The target is a bacterial DUF4920 domain-containing protein.

Target sequence: MKRKIFGLLMAATLVLSQAAQAEQVLGKRPALKEVIKISTLLDHPENYLGKTIKIEGIAMDVCPTRGCWMKIKSDRKKESLLIKVDDGEMVFPMSARGKNMVIEGKLIKKMMPLKEVLELEEARAKKAGKPFDPSQFKGPRPMYMFHPTGVVVQD

Starting minibinder sequence: QKYYRLKLKKKGKVVYVYIELLPGAKKLKATIEVYTKKGKFLSETTATFNKPGQPFVMEQFLVSDIRLKIRIEYTDKNNNEKVRIYRIKVKP

This is the structural model for those sequences.
């Protein structure tokens, strides 16, 4: 009885390859030891203006066009902080989304004029499926953002 | 060569730096430094590889001309440590 040798069946198993361990530092590596909670920062923002501080959190969104901003998740629910640089000062990678970020820099206060407040609140009402009532809003409104000097993107 | 794969591809305004350890080497450390054309430091990425099949990709958005310095340190199967340095100019 001659056994026919069937061709070698290569079972293609899907192997989930893990990426190499990596770290990316943007700008100057953070050197401060203390991490200020984003919730603490946003509850008492005037205490931190003009000071160099370190924060951390998971990147939620990154600017898809120029990499000049990202949003970092707070330790408190439904809260985020905008991290913003001038174009070309620092370039946040799209791959930062979902990663822990360690960020050193300064809190910046901007006053949002009423026109911009109304545009923001109209968009929120539309997204929530709610009517928009401009009489409920006032301006100028303080807006806080974080200007980094250095970022560690942790894998 | 048999130790690692290093590739650059530009797609639109993004350059991708691909690095993979190959079976001819035991381990590898890559250091990718990004500078502006005028020499201002922008970022440093380090990646370590302890077995073949661990690809790594760095994405770099091109706002302006950049300079890449890529340092590859690897150990071959005879435990010889080797260093290769690449200096690459990239335009948007």
């Amino acid at each position: 009885m001659k056994r026919k040798i069937f061709g070698l069946l290569m079972a293609a198993t899907l192997v989930l390859s893990q990426a190499a361990q990596a770290e990316q530092v943007l700008g100057k590596r953070p050197a401060l030891k203390e991490v200020i909670k984003i919730s603490t920062l946003l509850d008492h923002p005037e205490n931190y203006l003009g000071k160099t501080i370190k924060i951390e959190g998971i990147a939620m969104d990154v600017c898809p066009t120029r990499g000049c901003w990202m949003k970092i998740k707070s330790d408190r629910k439904k809260e985020s902080l905008l991290i913003k640089v001038d174009d070309g000062e620092m370039v946040f990678p799209m791959s930062a989304r979902g990663k822990n970020m360690v960020i050193e820099g300064k809190l910046i206060k901007k006053m949002m004029p009423l026109k911009e407040v109304l545009e923001l609140e109209e968009a929120r009402a539309k997204k929530a499926g709610k009517p928009f009532d401009p009489s409920q809003f006032k301006g100028p409104r303080p807006m806080y953002m974080f200007h980094p000097t250095g970022v560690v993107v942790q894998d | 060569q048999k130790y690692y794969r290093l590739k650059l591809k530009k797609k639109g305004k993004v350059v991708y730096v691909y690095i993979e350890l190959l079976p001819g080497a035991k381990k590898l450390k890559a250091t990718i430094e990004v500078y502006t054309k005028k020499g201002k430091f922008l970022s440093e990425t380090t990646a370590t590889f302890n077995k073949p099949g661990q690809p790594f990709v760095m994405e770099q958005f091109l706002v302006s001309d950049i300079r890449l310095k890529i340092r590859i340190e690897y150990t071959d199967k005879n435990n010889n440590e080797k260093v290769r340095i690449y200096r690459i100019k990239v335009k948007p």

All structures and binding effects here come from computed models of the complex, and none was measured.

## Mutant 1

Q: What happens when the binder has arginine in place of Glu59 and alanine in place of Val63?

A: Predicted binding is much weaker, and the starting design remains the incumbent. Glu59 hydrogen-bonds to the backbone of target Met94 and Ser95, while Val63 rests against target Val91. The mutant cannot be placed reliably on the target. Reversed charge or lost nonpolar bulk could each be responsible.

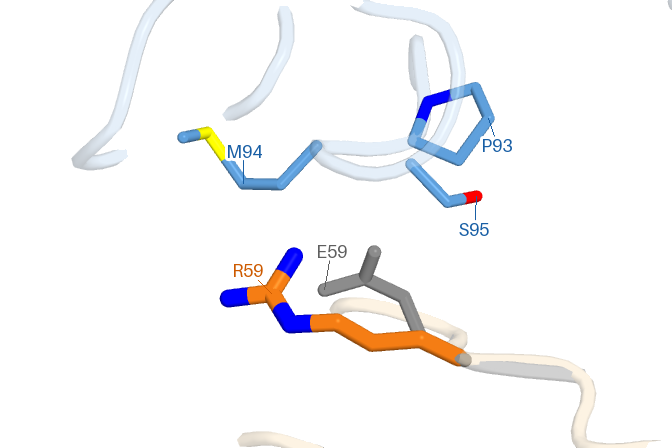
Arginine in place of Glu59, overlaid on the earlier pose near target Pro93, Met94 and Ser95, with the old side chain gray, the new one orange and the target blue. Dashes in these pictures mark polar contacts in a single prediction; the discussion ignores those that don't recur across predictions.

## Mutant 2

Q: How does proline in place of Phe41, in a binder loop, fare?

A: It scores level with the incumbent and is not kept. Phe41 only grazes target Gly27, and proline makes no lasting contact. Binder Glu59 also loses its bond to the target's Ser95 backbone. The ring at 41 apparently contributes little.

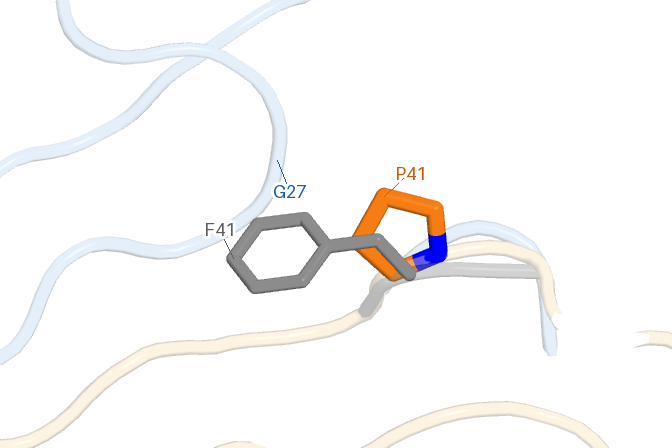
Proline in place of Phe41, with target Gly27.

## Mutant 3

Q: What about tyrosine in place of Leu42 and leucine in place of Phe49?

A: The pair is predicted to destabilize the complex greatly and is discarded. These positions lie at opposite ends of a binder strand that pairs with the target. Leu42 bonds backbone to backbone with target Gly27, and Phe49 leans on target Ala20. The mutant has no dependable pose, and neither mutation can be blamed individually.

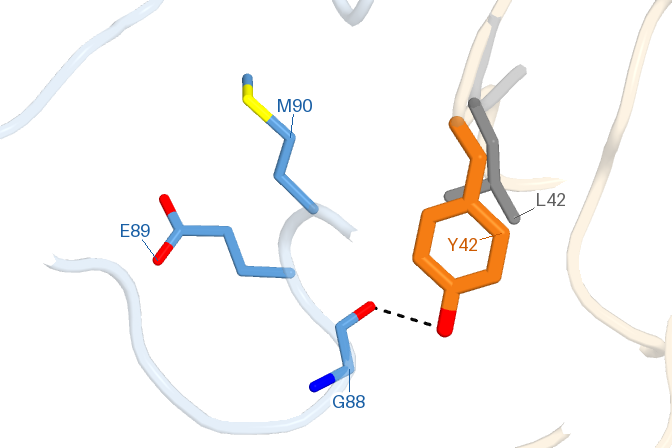
Tyrosine in place of Leu42, with target Gly88, Glu89 and Met90.

## Mutant 4

Q: What follows from methionine in place of Phe41, glycine in place of Ser43, aspartate in place of Ala47 and isoleucine in place of Glu59?

A: The mutant scores far below the incumbent, which stays. In the incumbent, Ser43 sits against target Leu26, Ala47 brushes target Gln21 and Ala22, and Phe41 skims target Gly27. The mutant's position is uncertain. Glycine and aspartate generally suit strands poorly, and isoleucine cannot reproduce Glu59's hydrogen bonds, so several causes are plausible.

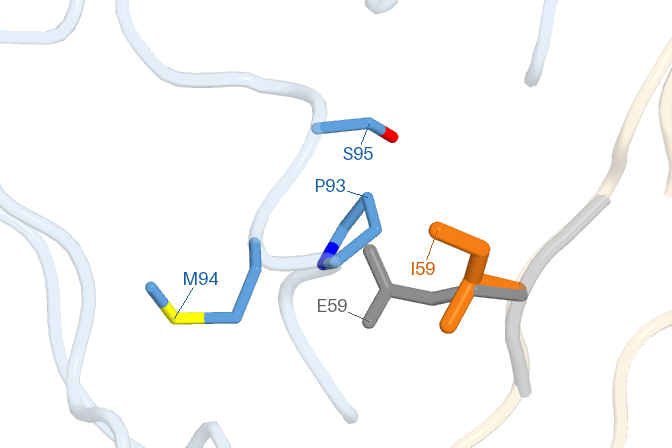
Isoleucine in place of Glu59, overlaid on the earlier pose near target Pro93, Met94 and Ser95.

## Mutant 5

Q: What does glutamine in place of Phe49 do alone?

A: It is predicted to weaken binding and is dropped. The phenyl ring lies against target Ala20, which glutamine hardly reaches. Binder Ala47 settles onto target Ala22, without making up the difference. A broad nonpolar face probably covers alanine's methyl group better than a flexible amide does.

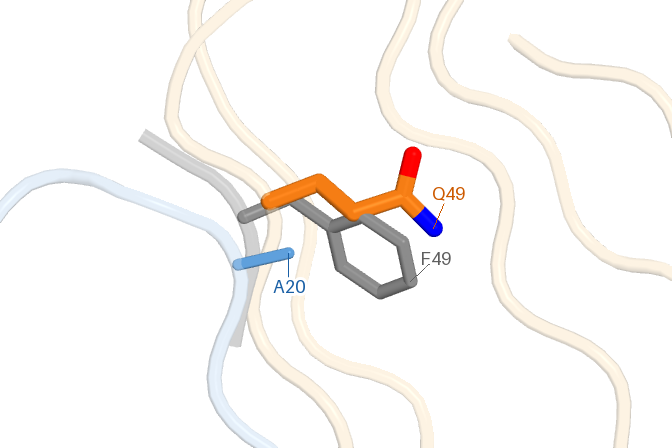
Glutamine in place of Phe49, with target Ala20.

## Mutant 6

Q: How does the binder respond to phenylalanine in place of Glu59?

A: It is far less likely to bind, by the model, so the incumbent stands. No trustworthy pose emerges. Glutamate's carboxylate can accept hydrogen bonds from the backbone at target Met94 and Ser95, and a phenyl ring offers no equivalent. This single mutation suggests that those bonds help anchor the binder.

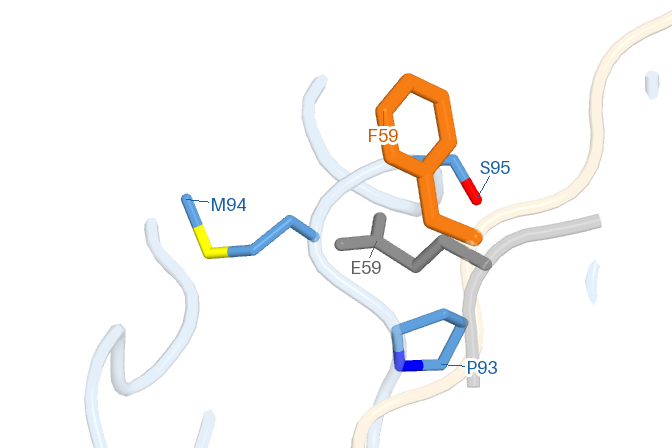
Phenylalanine in place of Glu59, with target Pro93, Met94 and Ser95.

## Mutant 7

Q: What comes of arginine in place of Leu42 and glutamate in place of Phe56?

A: Predicted binding is far weaker, and both are set aside. Leu42 pairs with target Gly27, and Phe56, on the binder's next strand, covers target Ala22. The mutant finds no convincing placement. Two nonpolar side chains become charged, which may disturb the interface or the binder's own fold.

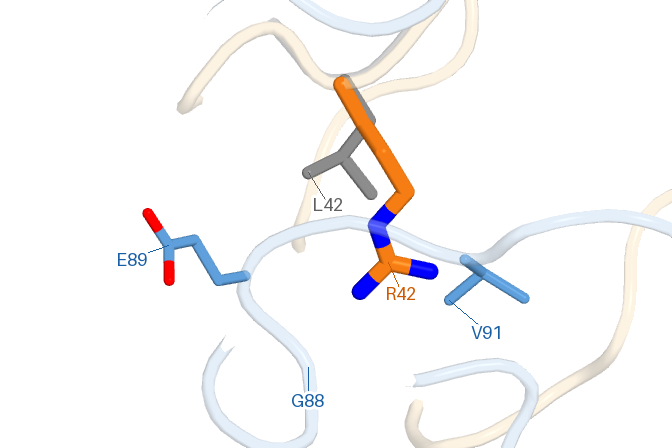
Arginine in place of Leu42, with target Gly88, Glu89 and Val91.

## Mutant 8

Q: How do isoleucine in place of Phe41 and lysine in place of Phe49 fare?

A: Together they score far below the incumbent and are not kept. Position 41 loses its faint touch on target Gly27. Lys49 gives up target Ala20 and merely brushes Ala19, although binder Asn50 gains a backbone bond to that residue. Given the earlier single mutants, losing Phe49 is the likelier cause.

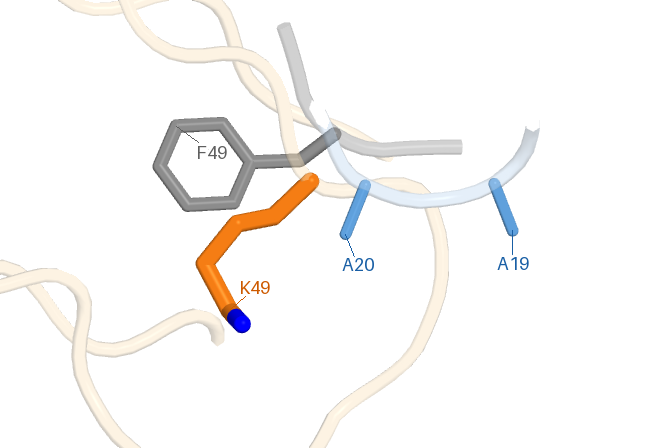
Lysine in place of Phe49, with target Ala19 and Ala20.

## Mutant 9

Q: What is the effect of aspartate in place of Thr45?

A: It is predicted to destabilize the complex severely and is discarded. Thr45 lies against target Gln24, midway along the paired strands, whereas the mutant has no reliable pose. Threonine's branched side chain favors strands. Aspartate does not, and its charge might also be repelled by target Glu23.

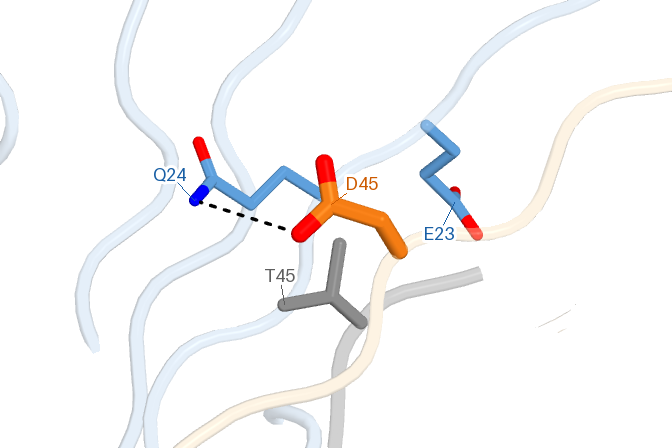
Aspartate in place of Thr45, with target Glu23 and Gln24.

## Mutant 10

Q: What happens with glutamine in place of Thr48?

A: Predicted binding is essentially unchanged, and the incumbent stays. Thr48 bonds to the backbone of target Gln21 through both its main chain and its side chain. Glutamine keeps only the main-chain pairing, so the hydroxyl's bond seems dispensable.

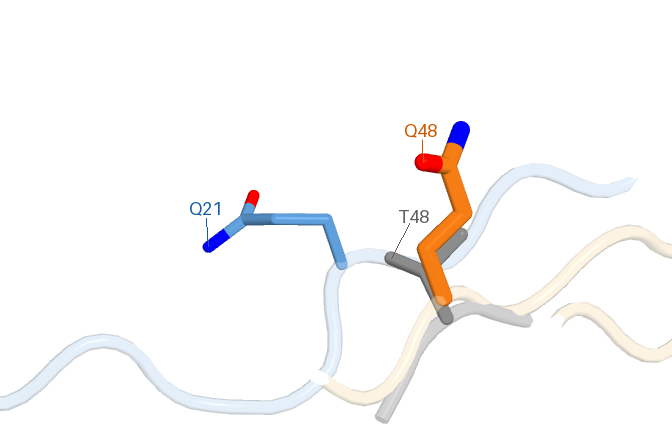
Glutamine in place of Thr48, with target Gln21.

## Mutant 11

Q: And with leucine in place of Thr48?

A: This scores about even with the incumbent and is not adopted. The side-chain bond again disappears, while backbone pairing with target Gln21 survives. Since polar and nonpolar replacements behave alike, this position probably contributes mainly through its backbone.

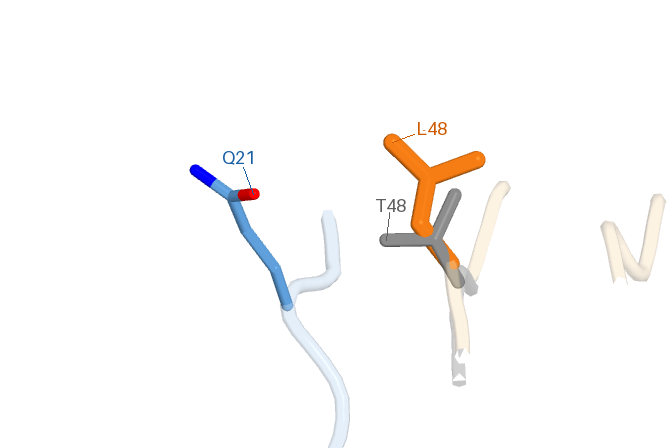
Leucine in place of Thr48, with target Gln21.

## Mutant 12

Q: What about histidine in place of Phe49 and proline in place of Glu59?

A: The model makes this mutant much less likely to bind, and it is dropped. Its placement is unresolved. Histidine offers target Ala20 a more polar ring, while proline removes the carboxylate facing target Met94 and Ser95 and may distort the binder's strand. Either could matter.

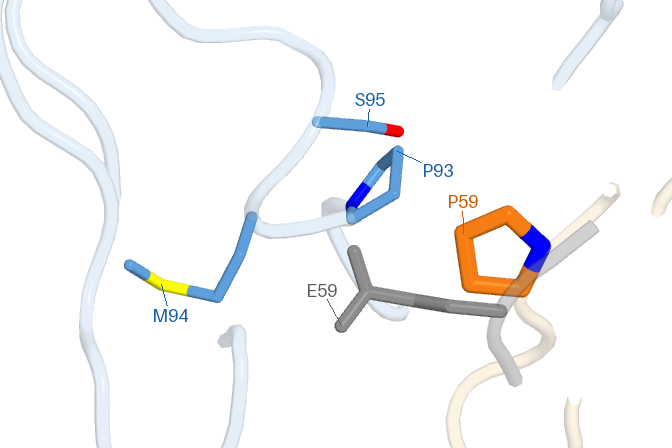
Proline in place of Glu59, overlaid on the earlier pose near target Pro93, Met94 and Ser95.

## Mutant 13

Q: What does arginine in place of Phe61 do?

A: Predicted binding is stronger, and this mutant becomes the incumbent. Phe61 rests against target Thr65, Arg66 and Val91. Arginine still touches Val91, reaches target Met94, and hydrogen-bonds to the backbone of target Cys63, Pro64 and Phe92. It likely suits this site because its stem supplies nonpolar contact while its tip donates bonds to carbonyl oxygens.

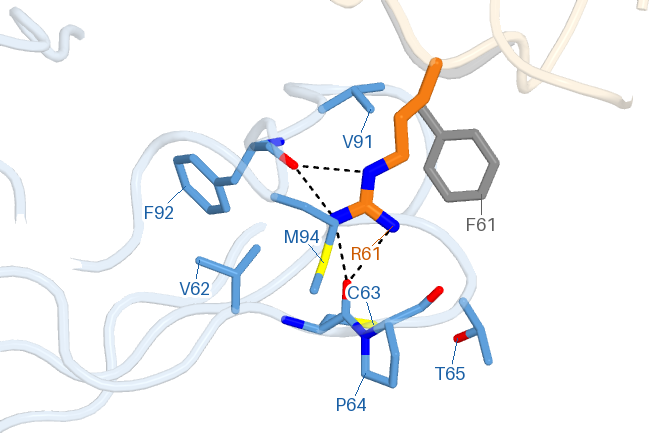
Arginine in place of Phe61, with target residues including Cys63, Pro64, Val91, Phe92 and Met94.

## Mutant 14

Q: With Arg61 retained, what follows from leucine in place of Lys2, arginine in place of Glu44, aspartate in place of Glu59 and glycine in place of Asn79?

A: The set is predicted to stabilize the complex, and all four mutations carry forward. Positions 2 and 79 make no persistent target contact before or after. Arg44 preserves the backbone pairing with target Val25. Asp59 keeps a carboxylate on a shorter arm, bonding to target Ser95 instead of Glu59's backbone partners. Binder Gln54 now meets target Gln18, Arg61 touches target Gly67, and Thr45 regains its original contact with target Gln24. No single mutation can be credited, but aspartate is evidently tolerated at 59.

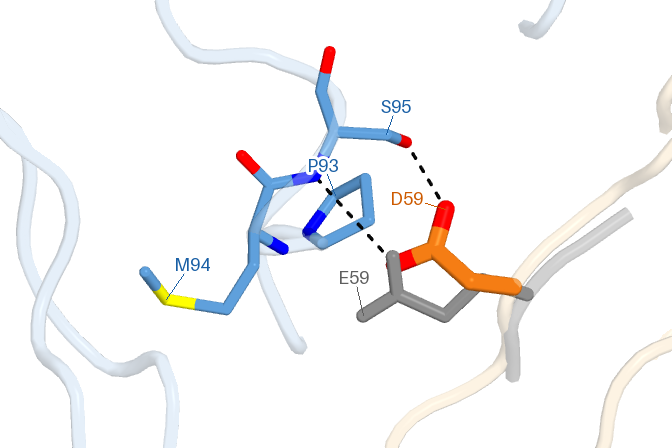
Aspartate in place of Glu59, with target Pro93, Met94 and Ser95.

## Mutant 15

Q: How does that incumbent fare with histidine in place of Lys40 and leucine in place of Arg61?

A: The pair is predicted to strengthen binding, and the mutant takes over. Lys40, in a loop, only skims target Gly88 and Glu89, whereas histidine hydrogen-bonds to the Glu89 backbone. Leu61 gives up arginine's hydrogen bonds and nestles against target Arg66 and Val91. Binder Gln54 leaves target Gln18, and binder Val63 leaves target Val91. The new bond or a compact nonpolar fit might help, but with so much lost, the contacts do not fully explain the gain.

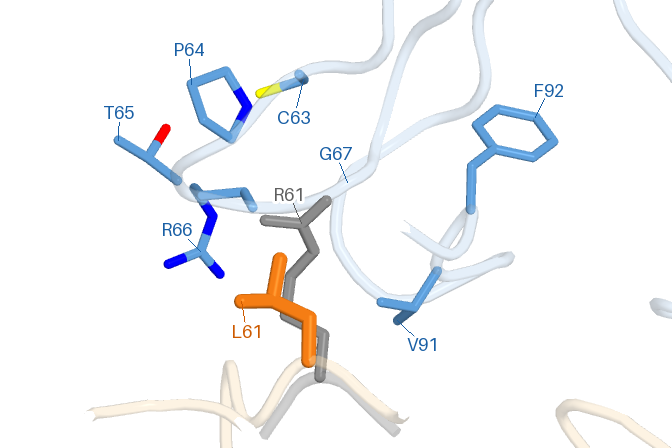
Leucine in place of Arg61, with target residues including Cys63, Pro64, Arg66, Val91 and Phe92.

## The resulting design

Mutant 15 is the best overall and scores far above the start, with a confidently modelled interface. It carries Leu2, His40, Arg44, Asp59, Leu61 and Gly79.

Final sequence: QLYYRLKLKKKGKVVYVYIELLPGAKKLKATIEVYTKKGHFLSRTTATFNKPGQPFVMDQLLVSDIRLKIRIEYTDKNGNEKVRIYRIKVKP

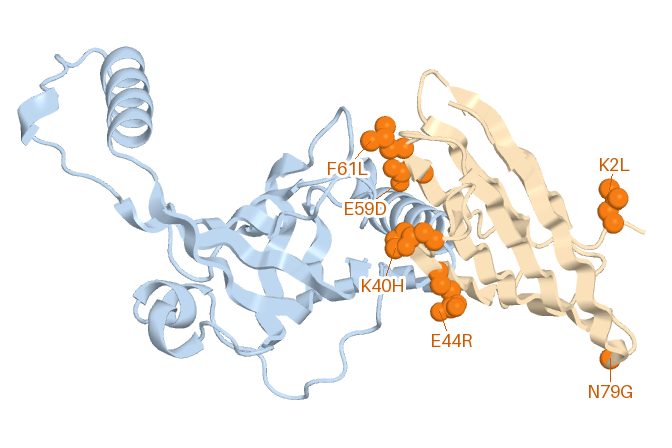
The final complex, with the target pale blue, the binder pale orange and side chains that differ from the start as orange spheres.

The predictions favor a binder strand whose positions 42, 44, 46 and 48 pair with the backbone of target Gly27, Val25, Glu23 and Gln21. Side chains can vary at 48, and arginine is accepted at 44. Threonine suits 45, beside target Gln24, and phenylalanine suits 49, over target Ala20. Leu42, Ser43 and Phe56 are prudent to keep, though they were changed only in combinations.

Beyond that strand, the models favor a carboxylate at binder position 59, where Asp59 finally bonds to the backbone of target Met94 and Ser95. Position 61 touches target Val91 in every form tried, with arginine preferred to phenylalanine. The top design combines leucine there with His40, which bonds to the target's Glu89 backbone.

The predictions argue against aspartate at 45, polar or charged replacements for Phe49, and removing the acid at 59.